Minibinder substitutions against a PaaI family thioesterase

The target, a PaaI family thioesterase from Allobaculum: MKDHSRSYEKTIEFINTHNPFLKENGLAITALSDGHACAELNATASLTNIYGMVHGGVLATLADMAAGVCATADGGQVVTLSSSMNCLSAAKPGRLTAEASRIHAGKSTGVYTVEIFDETGKRIAQGTFTMFFLHDKFQGFSVLQENEKRFGSEPDPESSSDPE

The starting minibinder, 72 residues long: SRSGRVFTPEERDLIGMAAVAIYLRLRRNGASDAEIRRALMKFIRKYGNLEDVLDYLREVEEDDVLELLLSN

In silico complex, binder last:
Amino acid sequence: MKDHSRSYEKTIEFINTHNPFLKENGLAITALSDGHACAELNATASLTNIYGMVHGGVLATLADMAAGVCATADGGQVVTLSSSMNCLSAAKPGRLTAEASRIHAGKSTGVYTVEIFDETGKRIAQGTFTMFFLHDKFQGFSVLQENEKRFGSEPDPESSSDPE
Amino acid sequence: SRSGRVFTPEERDLIGMAAVAIYLRLRRNGASDAEIRRALMKFIRKYGNLEDVLDYLREVEEDDVLELLLSN
Repeated sequence: MKDHSRSYEKTIEFINTHNPFLKENGLAITALSDGHACAELNATASLTNIYGMVHGGVLATLADMAAGVCATADGGQVVTLSSSMNCLSAAKPGRLTAEASRIHAGKSTGVYTVEIFDETGKRIAQGTFTMFFLHDKFQGFSVLQENEKRFGSEPDPESSSDPE
Repeated sequence: SRSGRVFTPEERDLIGMAAVAIYLRLRRNGASDAEIRRALMKFIRKYGNLEDVLDYLREVEEDDVLELLLSN
């Protein structure tokens, strides 16, 4: 049974190297395997709300990234179709780890659970993410020219992507 | 599109990564070797090129996918 470990390692390296949003915001993919992914965030005080707690949207972003990389390895380029998060405990600044697990990966969609833990192992949040596989959407653009130059943000630009 | 355009190393890697992911998804969903080969070739011809994907597959040691694409 092939474990695909070199392919997963290359995927981690690629994402961590070529996504400046991750680097600039203290985010990294730390593990990837069949149906599992881990990401971490080093949350600074700048990501806290007026009560000193990490914003729920930041937690959702970390979780979406972990689920997204897990889904990308399952079926190619994805977008989040829907998600649900429960913030179970206050998160203080520090290292937060998201662990994503595949529940289902079908022809067009995948469903993933994510749990977020703080440095002590306390569960901060959990959620469920439904991902849509965009294998047909590659057909609509040169994904690498657009995505790399835009840090995964799309799609606005235009200077770099217009074919003649 | 332009089938002869030159791809950057990053473009080659992303297409190769996508090809492996498509293979794994179709295998997980019970597709036959012939069905997978057909789908992979369609994807590769549309978005990349075979030589680059084969080079990627060799680099990441995805021997089963490599053998599938090289079979007649």

The site includes a target helix bearing Arg6, Ser7, Lys10, Phe14 and His18, a helix end and loop at Ala73 to Gly75, and loops around Gly106 and Phe138. The binder's first helix spans most of it, while the second meets target Phe138 and the third lies against target Ser7 and Lys10. All structures and binding effects described here are computed, not measured.

Design 1. The starting binder receives Glu10Met, Met17Ile and Leu24Asn. Its Glu10 rests on target Phe14 and His18, Met17 on target Thr11 and Phe14, and Leu24 on target His4. Together the substitutions are predicted to improve binding, and all three carry forward. Met10 and Ile17 keep the same partners, while Asn24 leaves His4 and grazes target Ala73 and Asp74. Methionine may suit the aromatic patch better than a carboxylate, but no single substitution can be credited.

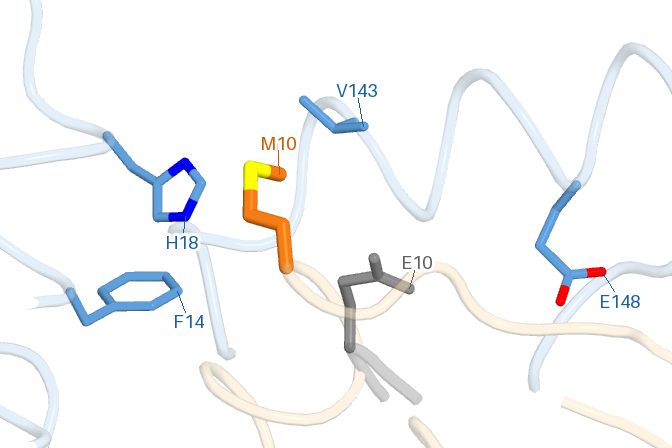
Glu10Met with target Phe14 and His18, showing the old side chain in gray, the new one in orange and target residues in blue. Dashes in these pictures mark polar contacts in a single prediction; only those that persist from model to model count as bonds in the text.

Design 2. Leu14Phe enlarges a first-helix residue lying among target Phe14, Phe138 and Phe141. Predicted binding is about level with the best design so far, so leucine stays. The ring also reaches target Leu144, but binder Tyr47 loses its hydrogen bond to the target Phe138 backbone, and the two effects may cancel.

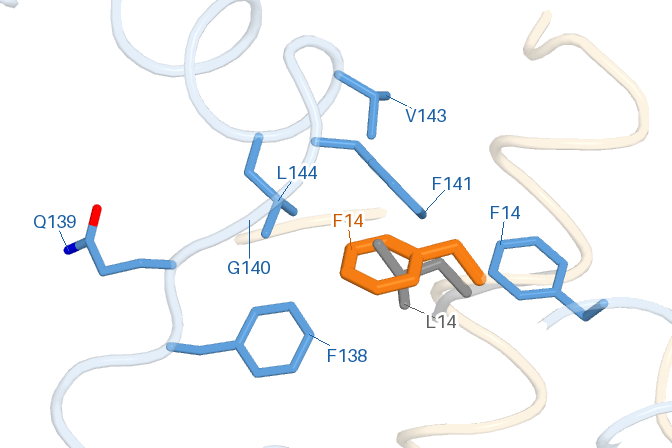
Leu14Phe among target Phe14, Phe138, Phe141 and Leu144.

Design 3. Arg12His replaces a first-helix arginine close to another positive charge, target Lys10. The substitution is predicted to weaken binding greatly and is dropped. His12 has no lasting target contact, the binder shifts, and its Glu62 loses a hydrogen bond to target Ser7. Easing charge repulsion might have been expected to help, and the local contacts do not explain so large a loss.

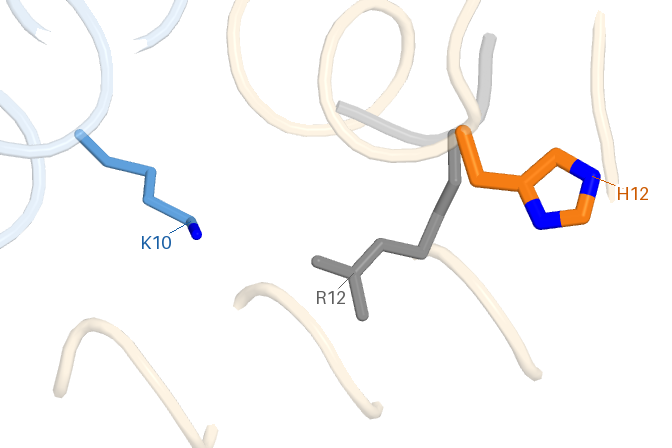
Arg12His with target Lys10.

Design 4. Arg25Gln shortens a first-helix side chain that hydrogen-bonds to the target Gly75 backbone and lies against target Phe133 and His135. This is predicted to impair binding severely, and arginine is retained. The variant cannot be placed reliably on the target. Glutamine probably lacks the reach to serve both the backbone and the rings.

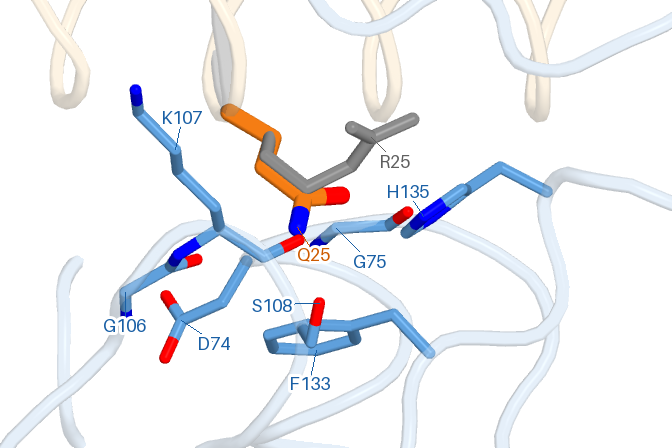
Arg25Gln, overlaid on the earlier design's pose, with target Gly75, Phe133 and His135.

Design 5. Leu14Trp, Glu35Phe and Val60His alter three binder helices. Leu14 sits among the target's phenylalanines, Glu35 has no stable target partner, and Val60 touches target Ser7 and Lys10. The set is predicted to weaken binding sharply, and none of it is kept. No dependable binding orientation emerges. Tryptophan or histidine may crowd the interface, though the three effects cannot be separated.

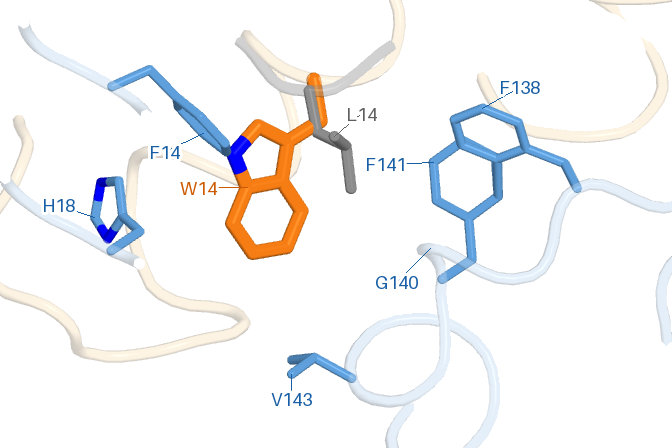
Leu14Trp, overlaid on the earlier design's pose, with target Phe14, Phe138 and Phe141.

Design 6. Lys42Arg changes a second-helix residue that makes no persistent contact with the target. Predicted binding is essentially unchanged, and lysine remains. Arginine finds no partner either, so exchanging one positive side chain for another probably matters little here.

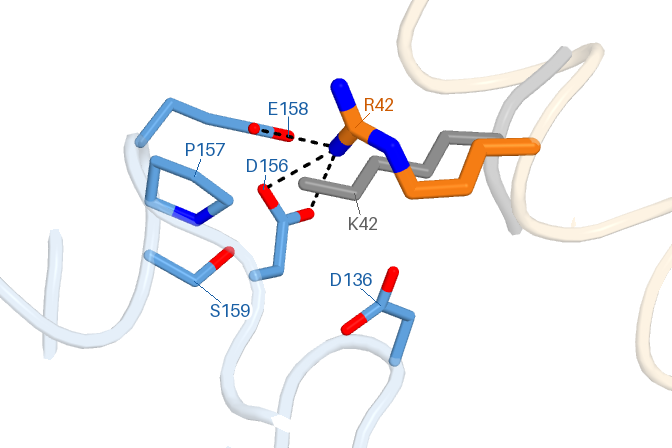
Lys42Arg with target Asp136, Asp156 and Glu158.

Design 7. Tyr47Val replaces a second-helix ring that leans on target Phe138 and hydrogen-bonds to its backbone. Valine is predicted to impair binding and is not adopted. It still touches Phe138, but has no hydroxyl to donate a hydrogen bond and offers less surface, either of which could account for the loss.

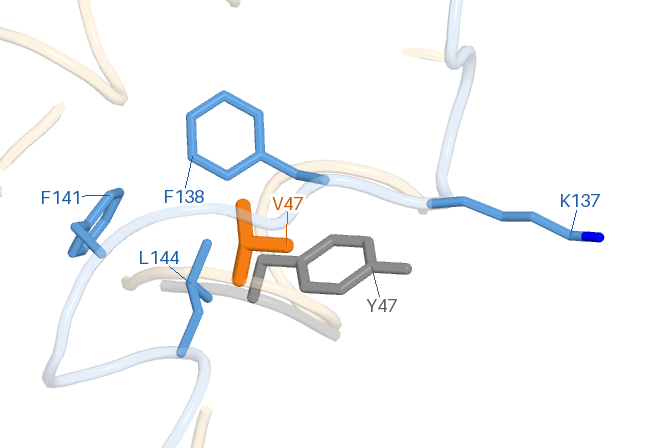
Tyr47Val with target Lys137, Phe138 and Phe141.

Design 8. Arg5Lys falls in the binder's opening loop, where arginine has no consistent target contact. The design is predicted to bind about as well as the best design so far and is set aside. Lysine is equally unengaged and preserves the charge, which likely explains the indifference.

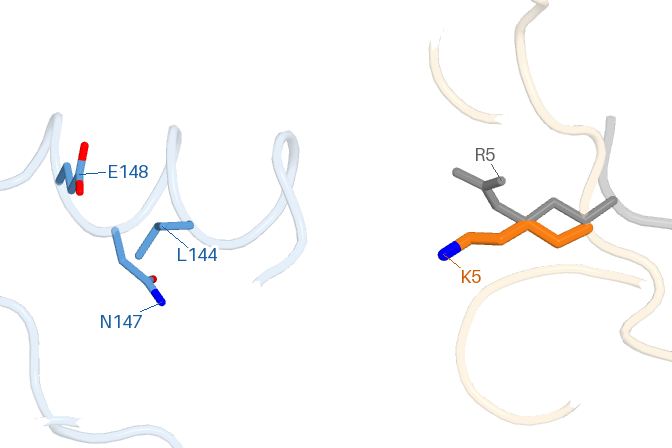
Arg5Lys with target Leu144, Asn147 and Glu148.

Design 9. Leu14Val shortens the binder side chain that meets target Phe14, Phe138 and Phe141. It is predicted to weaken binding by a wide margin, so leucine stays. Valine touches the same rings, but binder Asp13 loses contact with target Phe14, and binder Glu62 loses its bond to target Ser7. Since phenylalanine is tolerated, valine probably fills the space too poorly, and its beta branch is also less favorable in a helix.

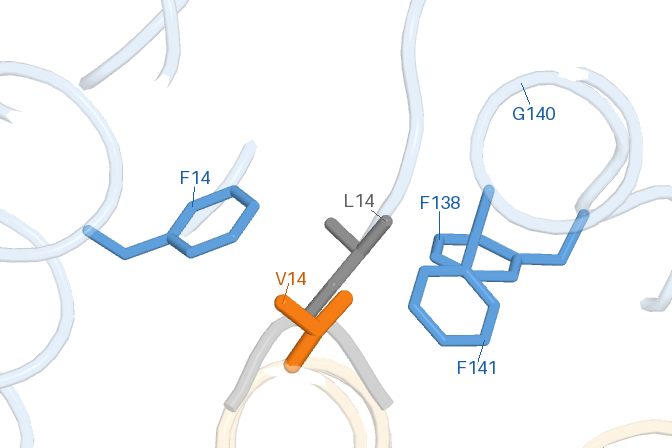
Leu14Val among target Phe14, Phe138 and Phe141.

Design 10. Asn29Asp puts a charge on a first-helix residue that hydrogen-bonds to the target Gly106 backbone and contacts target Lys107. The change is predicted to impair binding heavily and is discarded. Aspartate only brushes that loop, and binder Arg28 loses packing against target Asp74 and Ala105. The backbone likely needs a hydrogen-bond donor, which an amide supplies and a carboxylate cannot.

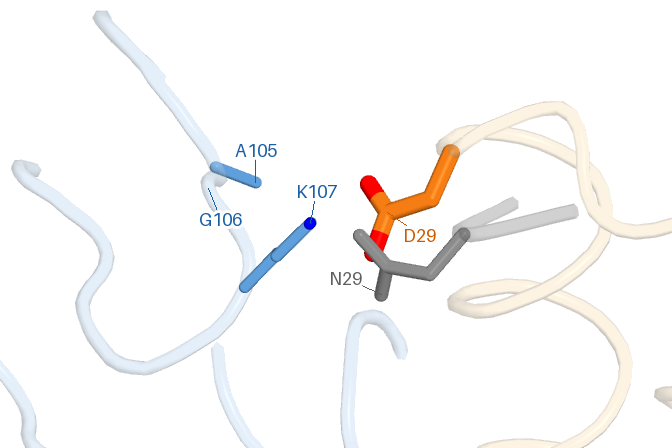
Asn29Asp with target Ala105, Gly106 and Lys107.

Design 11. Leu26Phe in the first helix joins Ala39Val and Lys46Met in the second. None of the original residues holds a target contact. Predicted binding hardly moves, and the substitutions are not kept. Met46 grazes target Asp136 and the other two remain unengaged, so the added hydrophobic surface apparently finds little to cover.

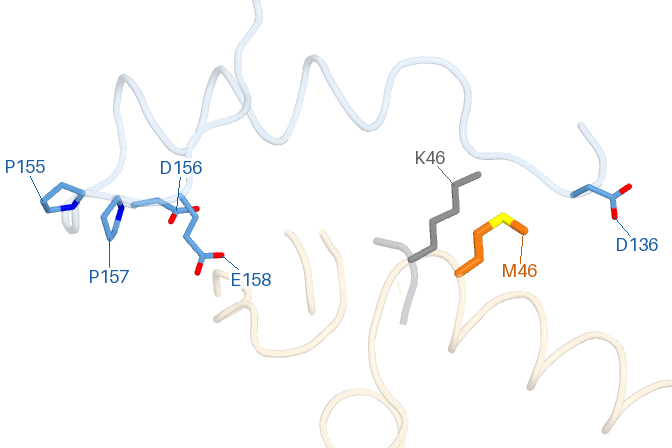
Lys46Met with target Asp136, Asp156 and Pro157.

Design 12. Met10Glu, Leu14Phe and Ala18Pro all lie in the binder's first helix. Met10 contacts target Phe14 and His18, Leu14 meets the phenylalanine cluster, and Ala18 just reaches target Phe138. The combination leaves predicted binding about the same and does not carry forward. Glu10 touches target His18 and Phe141, the new phenylalanine extends to target Gln139, Gly140 and Leu144, and Pro18 rests on Phe138. That extra packing may be offset by helix strain from proline and by the loss of binder Tyr47's hydrogen bond.

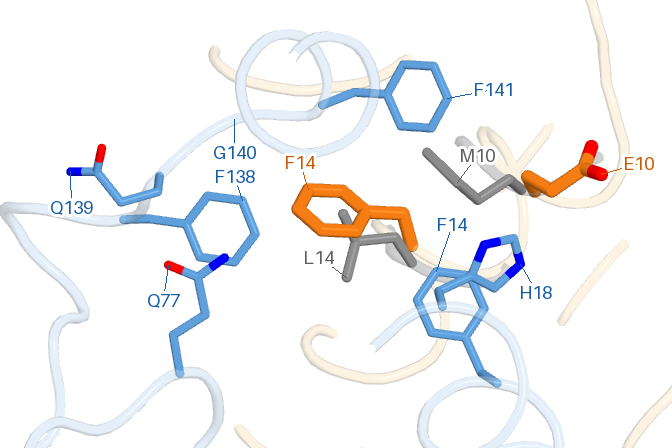
Leu14Phe and Met10Glu with target Phe14, His18, Phe138 and Phe141.

Design 13. Val20Ile adds a carbon to a first-helix residue in faint contact with target Ser7. No appreciable change in binding is predicted, so valine stays. The binder shifts, yet isoleucine still only skims Ser7, suggesting a peripheral position.

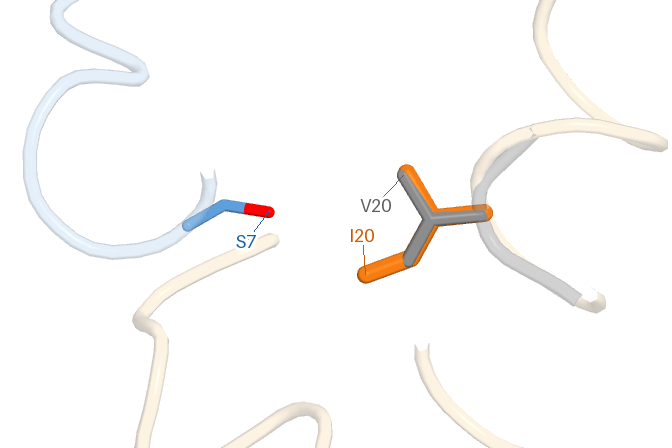
Val20Ile with target Ser7.

Design 14. Ala21Gly removes a first-helix methyl group that presses against target Ala73 and Gly75. This is predicted to strengthen binding, and the variant becomes the best design so far. Gly21 lightly touches target Thr72 through Gly76. Binder Asn24 gains a hydrogen bond to the Ala73 backbone, while binder Arg25 loses its bond to Gly75. Glycine usually costs helix stability, but here it may let the helix settle more comfortably against the target backbone.

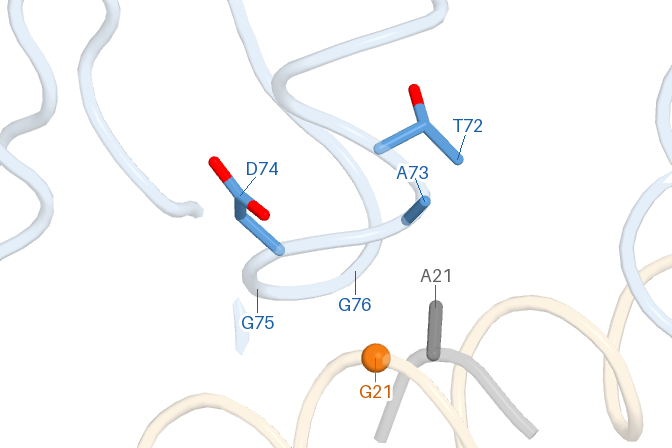
Ala21Gly with target Thr72 through Gly76.

Design 15. Arg28Trp replaces a first-helix arginine that forms a salt bridge with target Asp74, hydrogen-bonds to its backbone and touches target Ala105, close to target Arg102. Tryptophan is predicted to weaken binding drastically and is rejected. The binder has no reliable placement. The bonds to Asp74 probably outweigh any repulsion from Arg102, and a bulky neutral ring cannot reproduce them.

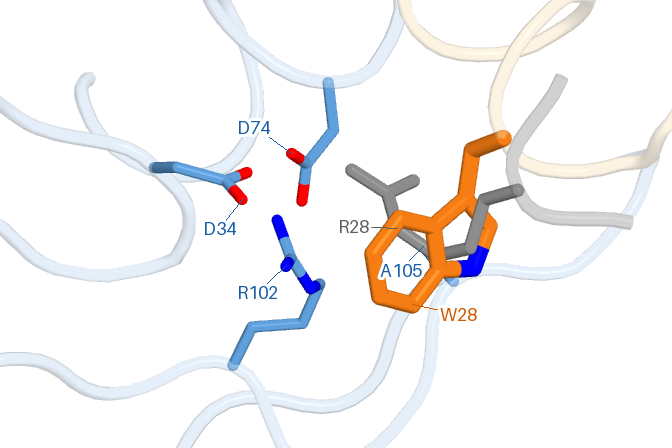
Arg28Trp with target Asp74, Arg102 and Ala105.

Design 16. Ala18Thr enlarges a first-helix residue that now rests on target Phe138. The substitution is predicted to improve binding and joins the best design so far. Threonine keeps that contact, the binder shifts, and its Tyr47 loses contact with target Phe141. A somewhat larger side chain may fit Phe138 more snugly, but the contacts give no clear explanation.

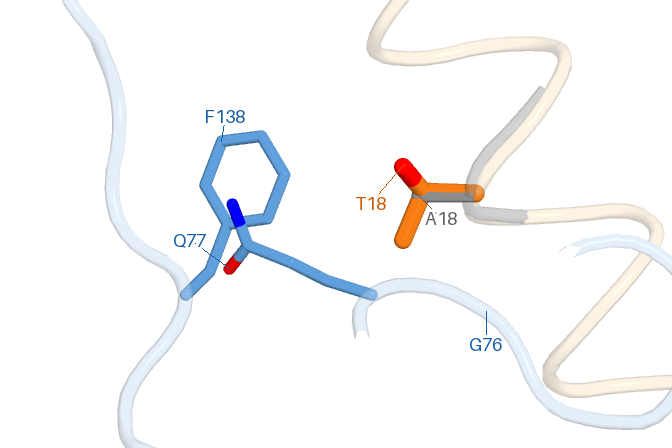
Ala18Thr with target Gly76, Gln77 and Phe138.

Design 17. Met10Glu, Leu14Val and Val60Thr come together. Binder Met10 lies on target Phe14 and His18, Leu14 in the phenylalanine cluster, and Val60 on target Ser7 and Lys10. The trio is predicted to impair binding greatly and is dropped. Each new residue keeps the old partners, although binder Glu11 loses contact with target Phe141. Leu14Val is the likeliest cause, given its effect alone in design 9.

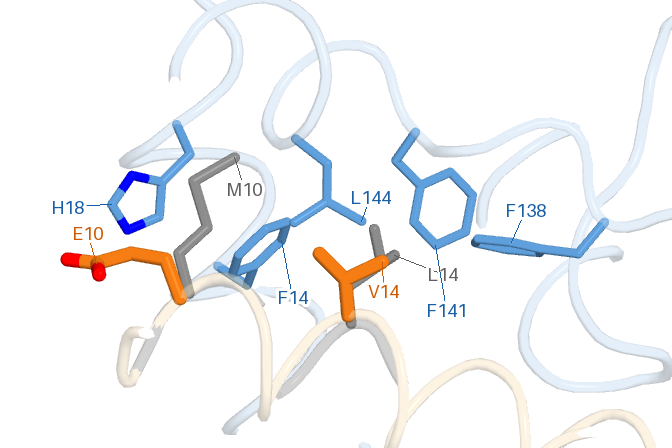
Leu14Val and Met10Glu with target Phe14, His18, Phe138 and Phe141.

Design 18. Arg2Asn, Met10Ala and Leu14Phe change an unengaged binder loop residue and the two side chains that between them cover target Phe14, His18, Phe138 and Phe141. Predicted binding is much the same, and the best design so far stands. Asn2 stays unengaged, Ala10 touches only His18, and the new ring meets target Phe14 and Phe138. Either binder position 10 contributes little or the larger ring compensates for the smaller alanine.

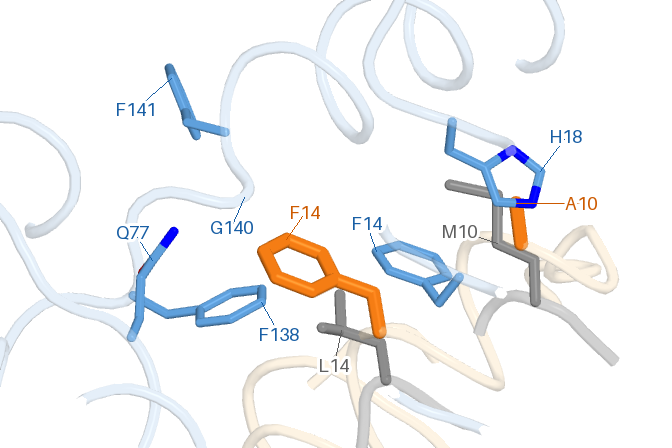
Leu14Phe and Met10Ala with target Phe14, His18 and Phe138.

Design 19. Glu62Asp shortens a binder loop residue that hydrogen-bonds to target His4 and Ser7. It is predicted to weaken binding, so glutamate is retained. Aspartate makes neither bond and scarcely reaches Ser7. With the charge unchanged, length is probably what matters.

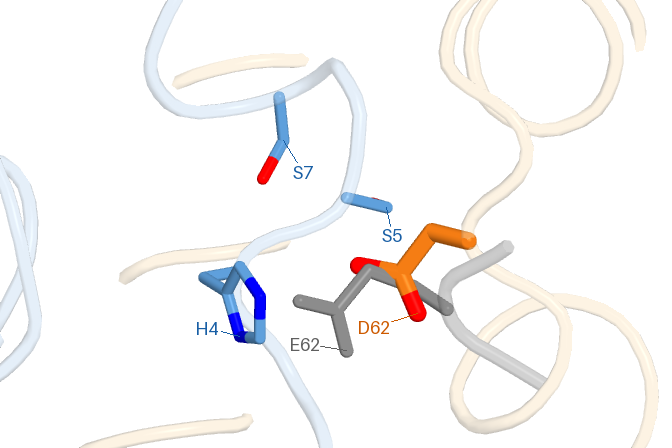
Glu62Asp with target His4, Ser5 and Ser7.

The best design overall is design 16, which carries Glu10Met, Met17Ile, Ala18Thr, Ala21Gly and Leu24Asn. It is predicted to bind far better than the starting binder, and its interface is modelled with confidence.

Its sequence: SRSGRVFTPMERDLIGITAVGIYNRLRRNGASDAEIRRALMKFIRKYGNLEDVLDYLREVEEDDVLELLLSN

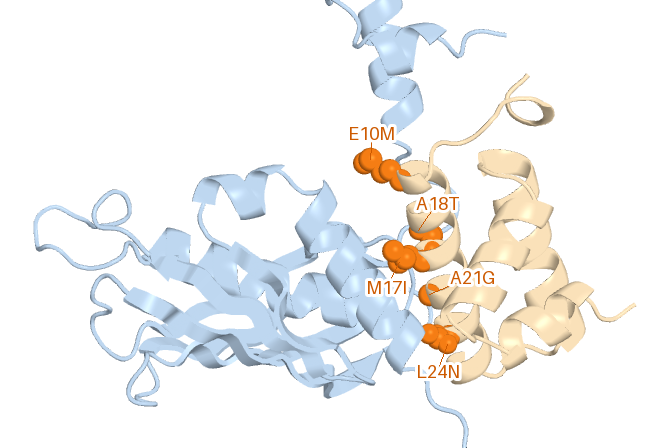
The final complex, with the target in pale blue, the binder in pale orange and side chains that differ from the start as orange spheres.

The predictions favor a binder whose first helix joins hydrophobic packing at one end to polar bonds at the other. Against target Phe14, Phe138 and Phe141, binder position 14 calls for leucine or phenylalanine, and valine is best avoided. Beside target Phe138, threonine is preferred to alanine at binder position 18, and tyrosine to valine at 47. Binder Met10 and Ile17 also cover target Phe14, though their separate contributions are unresolved.

Along target Ala73 to Gly75 and the Gly106 loop, the predictions favor glycine at binder position 21, followed by side chains that donate hydrogen bonds. Binder Arg25, Arg28 and Asn29 appear to carry this region, with Asn24 adding a bond to the target backbone. The changes to avoid are shortening Arg25, giving up the Arg28 salt bridge and turning the Asn29 amide into an acid.

Near the target's N terminus, the modelled binder pairs Asp13 and Glu59 with target Lys10, Glu61 with target Arg6, and Asp64 with target Lys2, although none of these pairs is tested by substitution. Binder position 62 favors the full reach of glutamate. Conservative or hydrophobic substitutions at the fringe, including binder positions 5, 20, 42 and 46, bring no predicted gain. Sparse contact is still no guarantee that a position is free to change, since the predictions strongly prefer arginine to histidine at binder position 12.